The target is a DUF2442 domain-containing protein from the Bacteroidota/Chlorobiota group, or possibly one domain of it.

Target sequence: MSKLLNTEITIVKYKIVPSKFGGNRLDLQIKLNGELRVTWTSSEVLIGMIKDIPAEGFPFSTIIKKVNDQHYEFT

Starting antibody Fv, numbered sequentially along each chain (H: is heavy, L: is light, and target residues have no prefix): VH: QVQLQESGPGLVEPSGTLSLTCAVSGGSISGRSAETWVRQTPGTGLEWIGEIVNGRYTNYNPSLKSRVTISVDKSKNQFSLKLSSVIAADTAAYYCAREDGGENPSYYWGQGTLVTVSS VL: DIQMTQSPSSLSASVGDRVSITCRASQNIYDFLNWYQQKPGKAPKLLINAASTLQSGVPSRVSGSGSGTDFTLTISSLQSEDFATYYCQQEYEPPWTFGQGTKVEIK

The two are predicted to dock like this:
């Protein structure tokens, strides 16, 4: 995740799975510079924000910002 | 519950185009679904052909990319596979599949259809 | 492409046996690994996502473990409905490649 911060990416699809450490994990399929990549995060903020995006909103482009040490946001 | 059913010709002439349709019932094709084609032979096993998300965003297996088109007809709630310039090695069982992502991921497969490329 | 190698290619077992199937990836795929079961004439059925997450309706005797390059599917007490072919699949780097399969046969 940290190498993707402050860079424009396209979120192609997502799913939420149980984390082996408790809570939930967000798995993302993204495009970066035309290349498909898979990444993941346990950020509750990103999980909450992506749930609010309607089905018609995918795929979408974003820049992920680190707001503080434990907080990421889509922009 | 979502159900998938493949349809199309079971026999295709060499150099022709393999054309299959997958009908989706029990749910609509959406921006959180990935519509997928997979094929299987005894020699090559299971092979991912490609996917399309929300009828717009395609990813194809590089080994097939020059010959493959996956598309969606939202009005019919169907998605399709076209594989051009077929050869005997394209003889396989073809499956359509669907992943509903999001908060509660779900996975669905059609029953498969055999397509034979006659030499 | 990431190659997925399963071991063994086949095994014979009796009802009640504990069986394990391994899958090795040619590079680190973290835990982006699925396990499928396939019976003759049927489509594959997803059993496990993300190396260890059991899908709804899959009996608890089925489990997955591992990360990185080495993964294991375990059936703790084999039942008659478990005789099938099992496939692993990586979902880390496209194309999403499958292992060659492991056939579990009745002894």

The structures here were computed rather than measured, so every effect on binding is a prediction.

The first trial changed Y to R at position H:57, in CDR-H2, where the tyrosine lay against the target's V12, K31 and P59. Computed binding went down sharply, and the edit was dropped. No reliable pose emerged, but arginine would plausibly suit this spot badly, bringing positive charge near K31 and two nonpolar side chains.

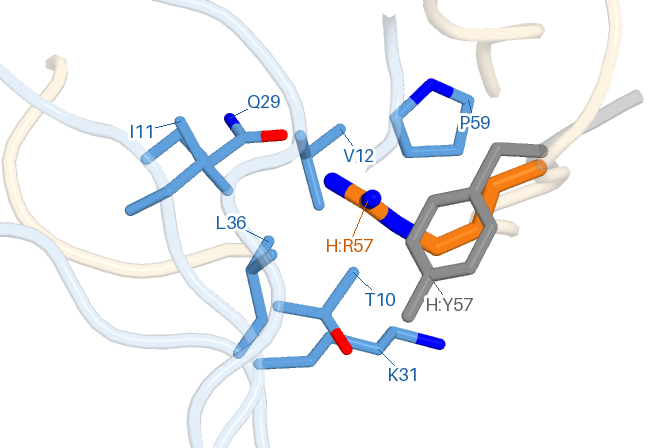
Y to R at H:57, laid onto the earlier pose near V12, K31 and P59, with the old side chain gray, the new one orange and the target blue. Only one of the repeated predictions is pictured each time, with dashes for its possible hydrogen bonds; only those that persist from model to model count as bonds in the text.

Trial 2 paired A to S at position H:34, in CDR-H1, with T to R at position L:53, in CDR-L2. The alanine had touched K13 and the threonine P18. Predicted binding was about the same, so neither edit was kept. The serine only grazed K13. The arginine met V17 and hydrogen bonded to the P18 backbone, but it also approached the positive R25, which may have offset any gain.

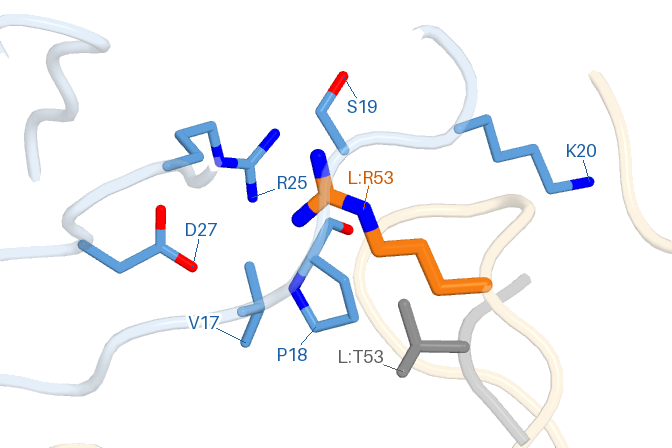
T to R at L:53, with V17, P18 and R25.

Trial 3 made two CDR-H2 edits, E to D at position H:51 and N to D at position H:59. Both old residues hydrogen bonded to Q29, while the glutamate also formed a salt bridge with K13 and the asparagine touched L36. The variant was a far poorer predicted binder and was discarded. It had no dependable pose to inspect. The shorter acid may have fallen short of K13, or the new charge may have sat badly beside L36.

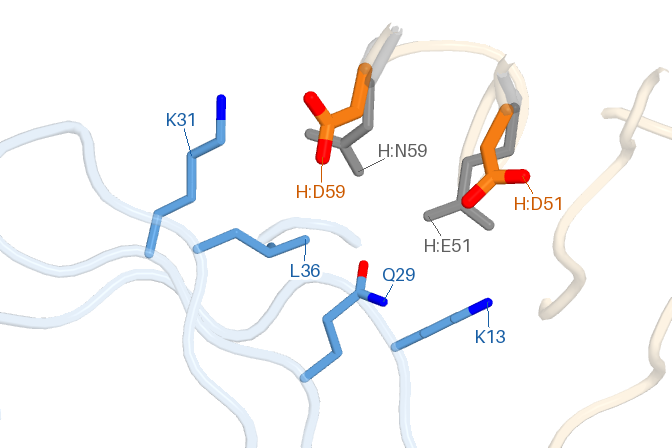
E to D at H:51 and N to D at H:59, laid onto the earlier pose near K13, Q29 and L36.

Trial 4 combined R to Q at position H:56, which had hydrogen bonded to the F58 backbone, with E to K at position H:103, a CDR-H3 residue resting against K51. The pair was expected to hurt and was set aside. The pose was uncertain, leaving repulsion between the new lysine and K51 as one guess and loss of the backbone bond as another.

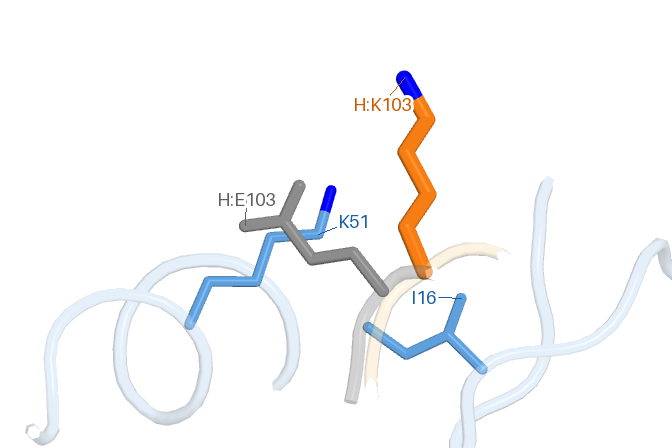
E to K at H:103, with I16 and K51.

In trial 5, the edit was R to G at position H:32. This CDR-H1 arginine lay across Y14, A55 and F58 and hydrogen bonded to the I53 backbone. Computed binding hardly moved, and the starting sequence remained the working design. Glycine kept only a faint contact with A55, so the arginine apparently contributed less than its reach suggested.

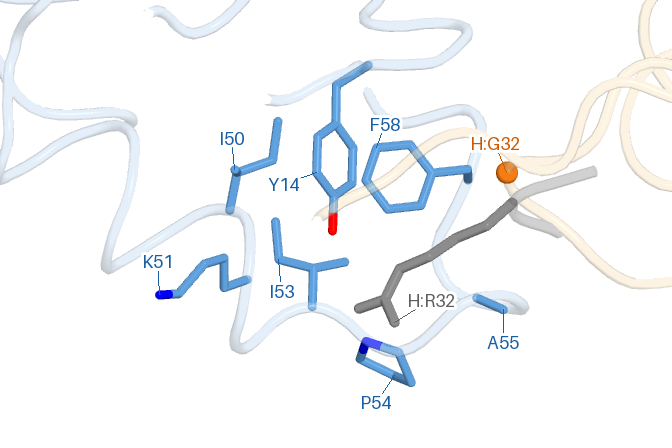
R to G at H:32, with Y14, I53, A55 and F58.

Trial 6 changed N to F at position H:59, the neighbor of Q29 and L36, and F to H at position L:32, where the CDR-L1 ring met D27, V38 and W40. The modelled interaction got stronger, and this became the working design. H:F59 lay against V12, Q29 and L36, while L:H32 sat against R25 and W40. Elsewhere, L:D31 gained a hydrogen bond to the K20 backbone and H:E51 lost its salt bridge to K13. Covering the nonpolar V12 and L36 with a ring could have helped, as could a more polar ring near R25, but the credit belongs to the pair.

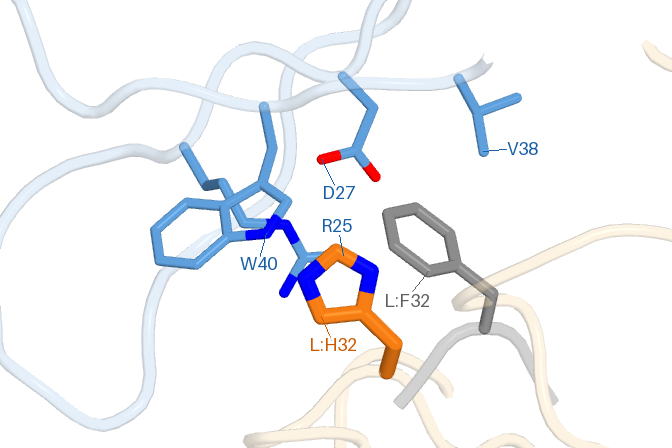
F to H at L:32, with R25, D27, V38 and W40.

Trial 7 tested T to R at position L:53 alone, with the threonine still touching P18. This was predicted to destabilize the complex, so threonine stayed. The arginine contacted only P18, without the backbone bond seen earlier. It may have added a flexible, charged side chain for nothing in return.

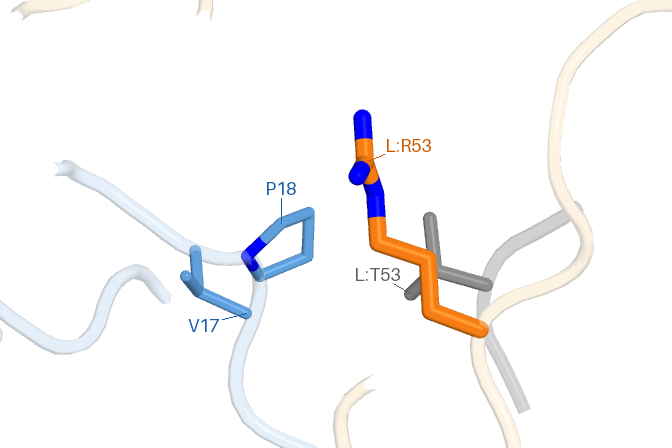
T to R at L:53, with V17 and P18.

Trial 8 brought together P to F at position H:105, against K15, and Y to L at position L:30, against W40. Computed binding went down, and both edits were dropped. Each replacement kept the same partner, although H:N54 switched its backbone bond from F58 to V12 and L:D31 lost its bond to K20. The contacts do not settle the cause, but proline may have braced CDR-H3, or tyrosine may have fitted W40 better.

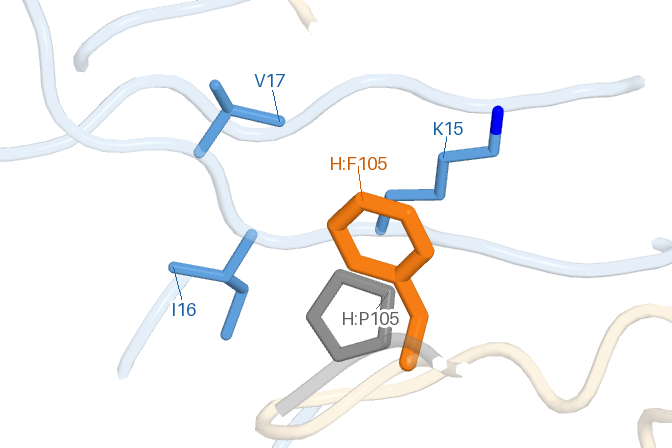
P to F at H:105, with K15, I16 and V17.

Trial 9 added a single hydroxyl, changing F to Y at position H:59, where the ring touched V12, Q29 and L36. The result was a poorer predicted binder, and phenylalanine was retained. Tyrosine held on to L36 alone. Perhaps the hydroxyl found no room or partner and pushed the ring out of place.

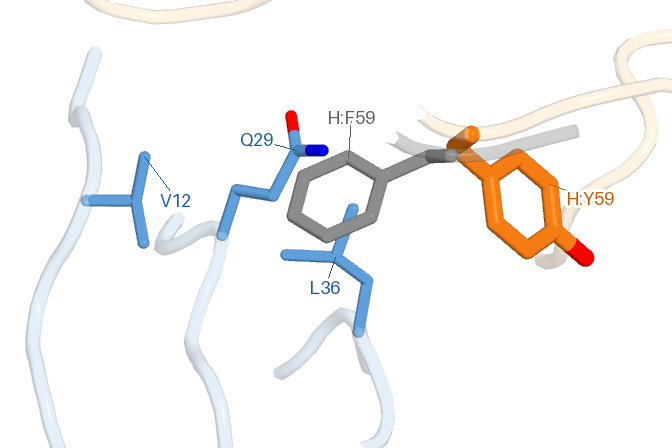
F to Y at H:59, with V12, Q29 and L36.

Trial 10 changed G to F at position H:101, a CDR-H3 glycine that just brushed Y14 and K15. The edit was predicted to stabilize the complex and joined the working design. The new ring settled against K13, Y14 and F58, and H:E51 regained its salt bridge to K13, while H:R32 lost contact with K13 and Y14. Phenylalanine probably filled space that glycine had left open, meeting aromatic neighbors and the hydrocarbon stem of the lysine.

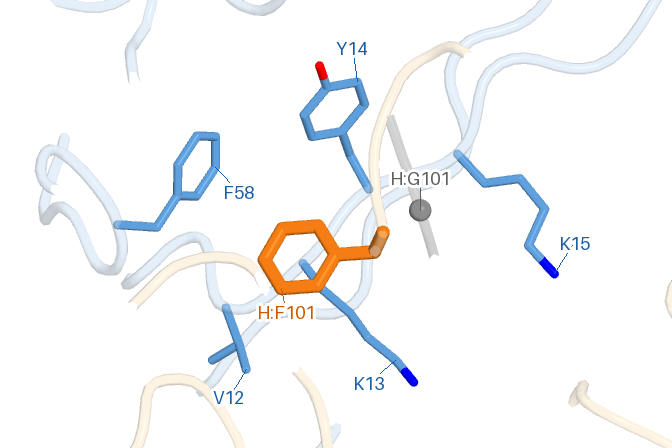
G to F at H:101, with K13, Y14, K15 and F58.

In trial 11, the edit was N to M at position H:54. The asparagine hydrogen bonded to the V12 backbone and touched F58 and P59. The modelled interaction got much weaker, so the working design stood. Methionine still reached F58 and P59, but the hydrogen bond disappeared, as did the contact between H:V53 and K13. Despite its nonpolar neighbors, this site seems to need a compact side chain that can bond to exposed backbone.

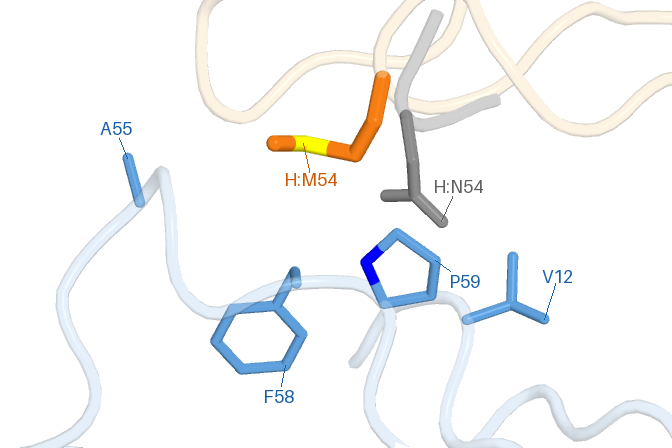
N to M at H:54, with V12, F58 and P59.

Trial 12 coupled G to S at position H:31, which skimmed A55 and F58, with T to R at position L:53, beside P18. Predicted binding was essentially level, and neither edit was adopted. Serine only grazed A55, while arginine again found V17 and the P18 backbone. CDR-H2 gained backbone bonds to A55, E56 and F58, but contacts with T10, F58 and P59 were lost elsewhere, suggesting an even trade.

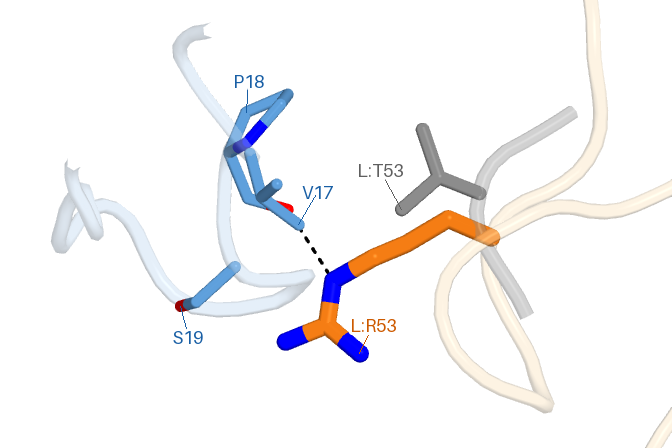
T to R at L:53, with V17, P18 and S19.

Trial 13 changed A to S at position H:34, then only lightly touching K13, and Y to L at position H:57, which lay against T10, V12 and P59. Computed binding went up, and both edits entered the working design. Serine now hydrogen bonded to K13, leucine rested on P59 alone, and H:N54 gained a bond to the F58 backbone. The serine had made no such bond in trial 2, so its value may depend on its surroundings. Leucine may offer enough nonpolar surface with less bulk, though neither edit was tested alone.

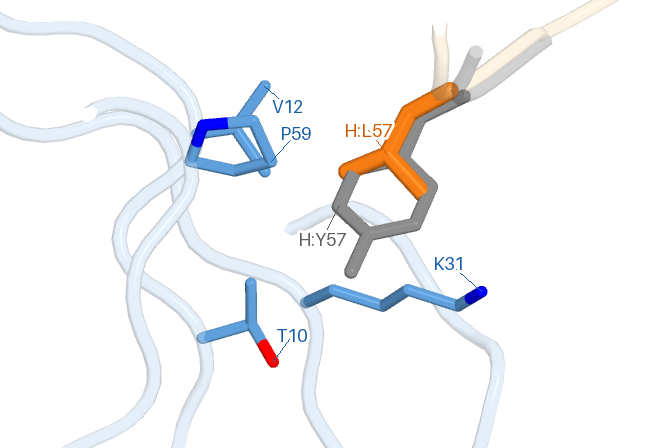
Y to L at H:57, with T10, V12, K31 and P59.

Trial 14 isolated G to S at position H:31, where glycine made a glancing contact with A55. The modelled interaction was about as strong as before, and glycine stayed. Serine was just as distant from the target, while H:N54 gained a bond to the A55 backbone and lost touch with P59. This position probably lies too near the rim for a small edit to matter.

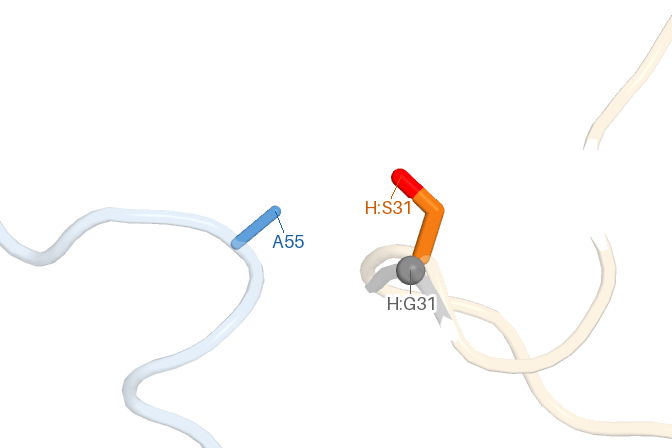
G to S at H:31, with A55.

Trial 15 made two CDR-L3 edits, Y to D at position L:92 and W to F at position L:96. The tyrosine leaned on W40, and the tryptophan spanned Q29, L36 and V38. Together they were expected to hurt badly and were rejected. Aspartate scarcely reached V38, and phenylalanine kept only L36. L:Y30 and L:H32 also came away from W40. The likely cost was the loss of aromatic cover over this largely nonpolar patch, which new heavy-chain bonds to the I16 and I53 backbone did not repay.

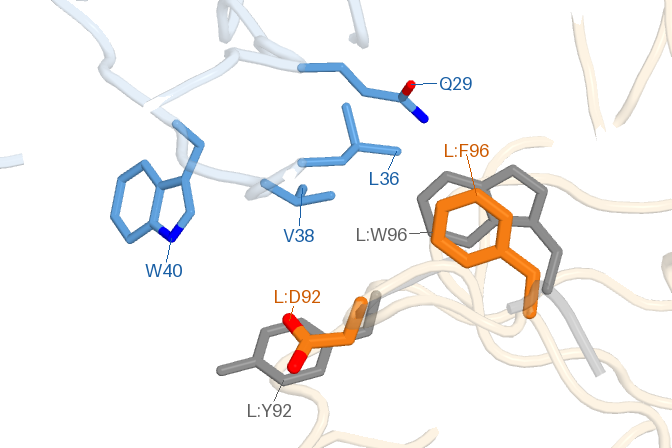
Y to D at L:92 and W to F at L:96, with Q29, L36, V38 and W40.

Trial 16 paired L to K at position H:57, on P59, with F to N at position H:59, on V12 and L36. This was a poorer predicted binder, so the working design was unchanged. The asparagine kept L36 and hydrogen bonded to K31. The lysine kept P59 but put its charge close to K31, a plausible source of repulsion that echoed the arginine in trial 1.

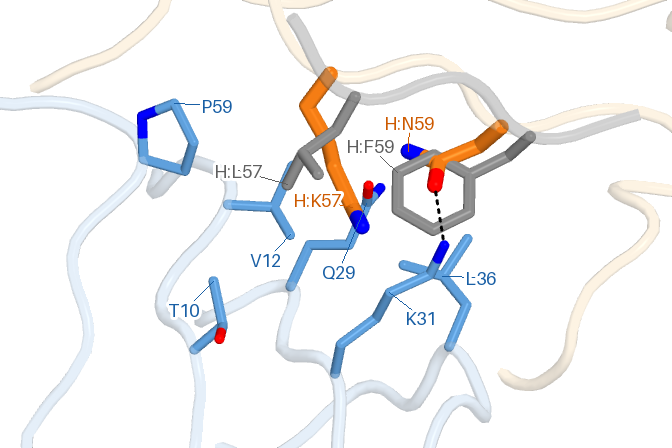
L to K at H:57 and F to N at H:59, with V12, K31, L36 and P59.

Trial 17 combined R to G at position H:32, then touching A55 and F58, with F to N at position H:59, against V12 and L36. Computed binding held roughly steady, and the edits were not carried forward. Glycine skimmed A55 and E56. Asparagine again bonded to K31 and touched L36, while H:L57 picked up V12. These contacts may have made up for the missing ring, which points to the lysine as the likelier problem in trial 16.

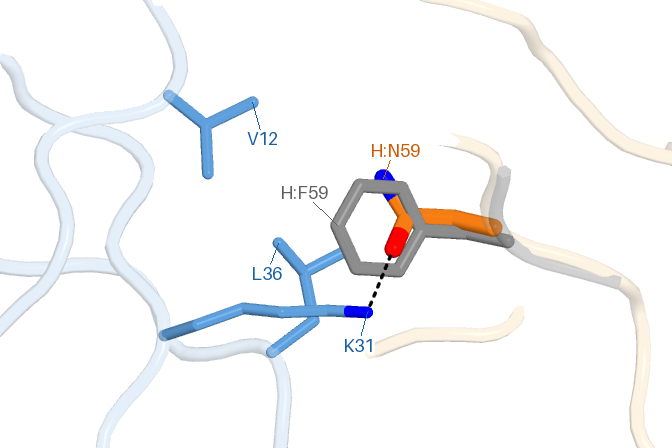
F to N at H:59, with V12, K31 and L36.

The best design overall came from trial 13 and carried H:S34, H:L57, H:F59, H:F101 and L:H32. It was a far better predicted binder than the start, although confidence in its modelled interface was only moderate.

Final sequence: VH: QVQLQESGPGLVEPSGTLSLTCAVSGGSISGRSSETWVRQTPGTGLEWIGEIVNGRLTFYNPSLKSRVTISVDKSKNQFSLKLSSVIAADTAAYYCAREDFGENPSYYWGQGTLVTVSS VL: DIQMTQSPSSLSASVGDRVSITCRASQNIYDHLNWYQQKPGKAPKLLINAASTLQSGVPSRVSGSGSGTDFTLTISSLQSEDFATYYCQQEYEPPWTFGQGTKVEIK

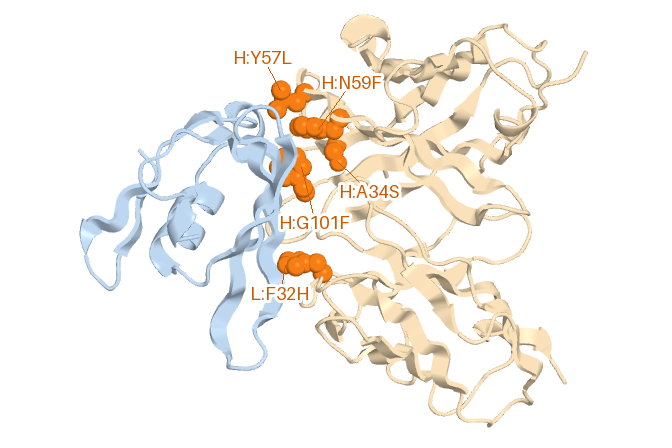
The whole final complex, with the target pale blue, the binder pale orange and the side chains that differ from the start as orange spheres.

Against this target, the predictions favor aromatic cover in two places. One is the patch formed by K13, Y14 and F58, where phenylalanine at H:101 gave the only predicted gain traced to a single edit. The other runs across L36, V38 and W40, covered by L:W96, L:Y92, L:Y30 and L:H32. Nearby, H:57 suited an uncharged, hydrophobic side chain against P59. H:59 took phenylalanine against V12 and L36, though asparagine appeared workable beside H:L57.

Around those patches, the models favor acidic and small polar partners. H:E51, H:E99 and H:S34 met K13, L:E91 met K15, L:D31 met R25, and H:E103 met K51, although none of these pairings was tested alone. H:54 appears to need a side chain like asparagine that can hydrogen bond to the target's backbone.

The predictions argue against positive charge at H:57 near K31, methionine at H:54, tyrosine at H:59, and shrinking both CDR-L3 aromatics together. The paired edits at H:51 and H:59, H:56 and H:103, and H:105 and L:30 were also expected to hurt, without a clear culprit. Arginine at L:53 never brought a predicted gain, and the edits at H:31 and H:32 made little computed difference.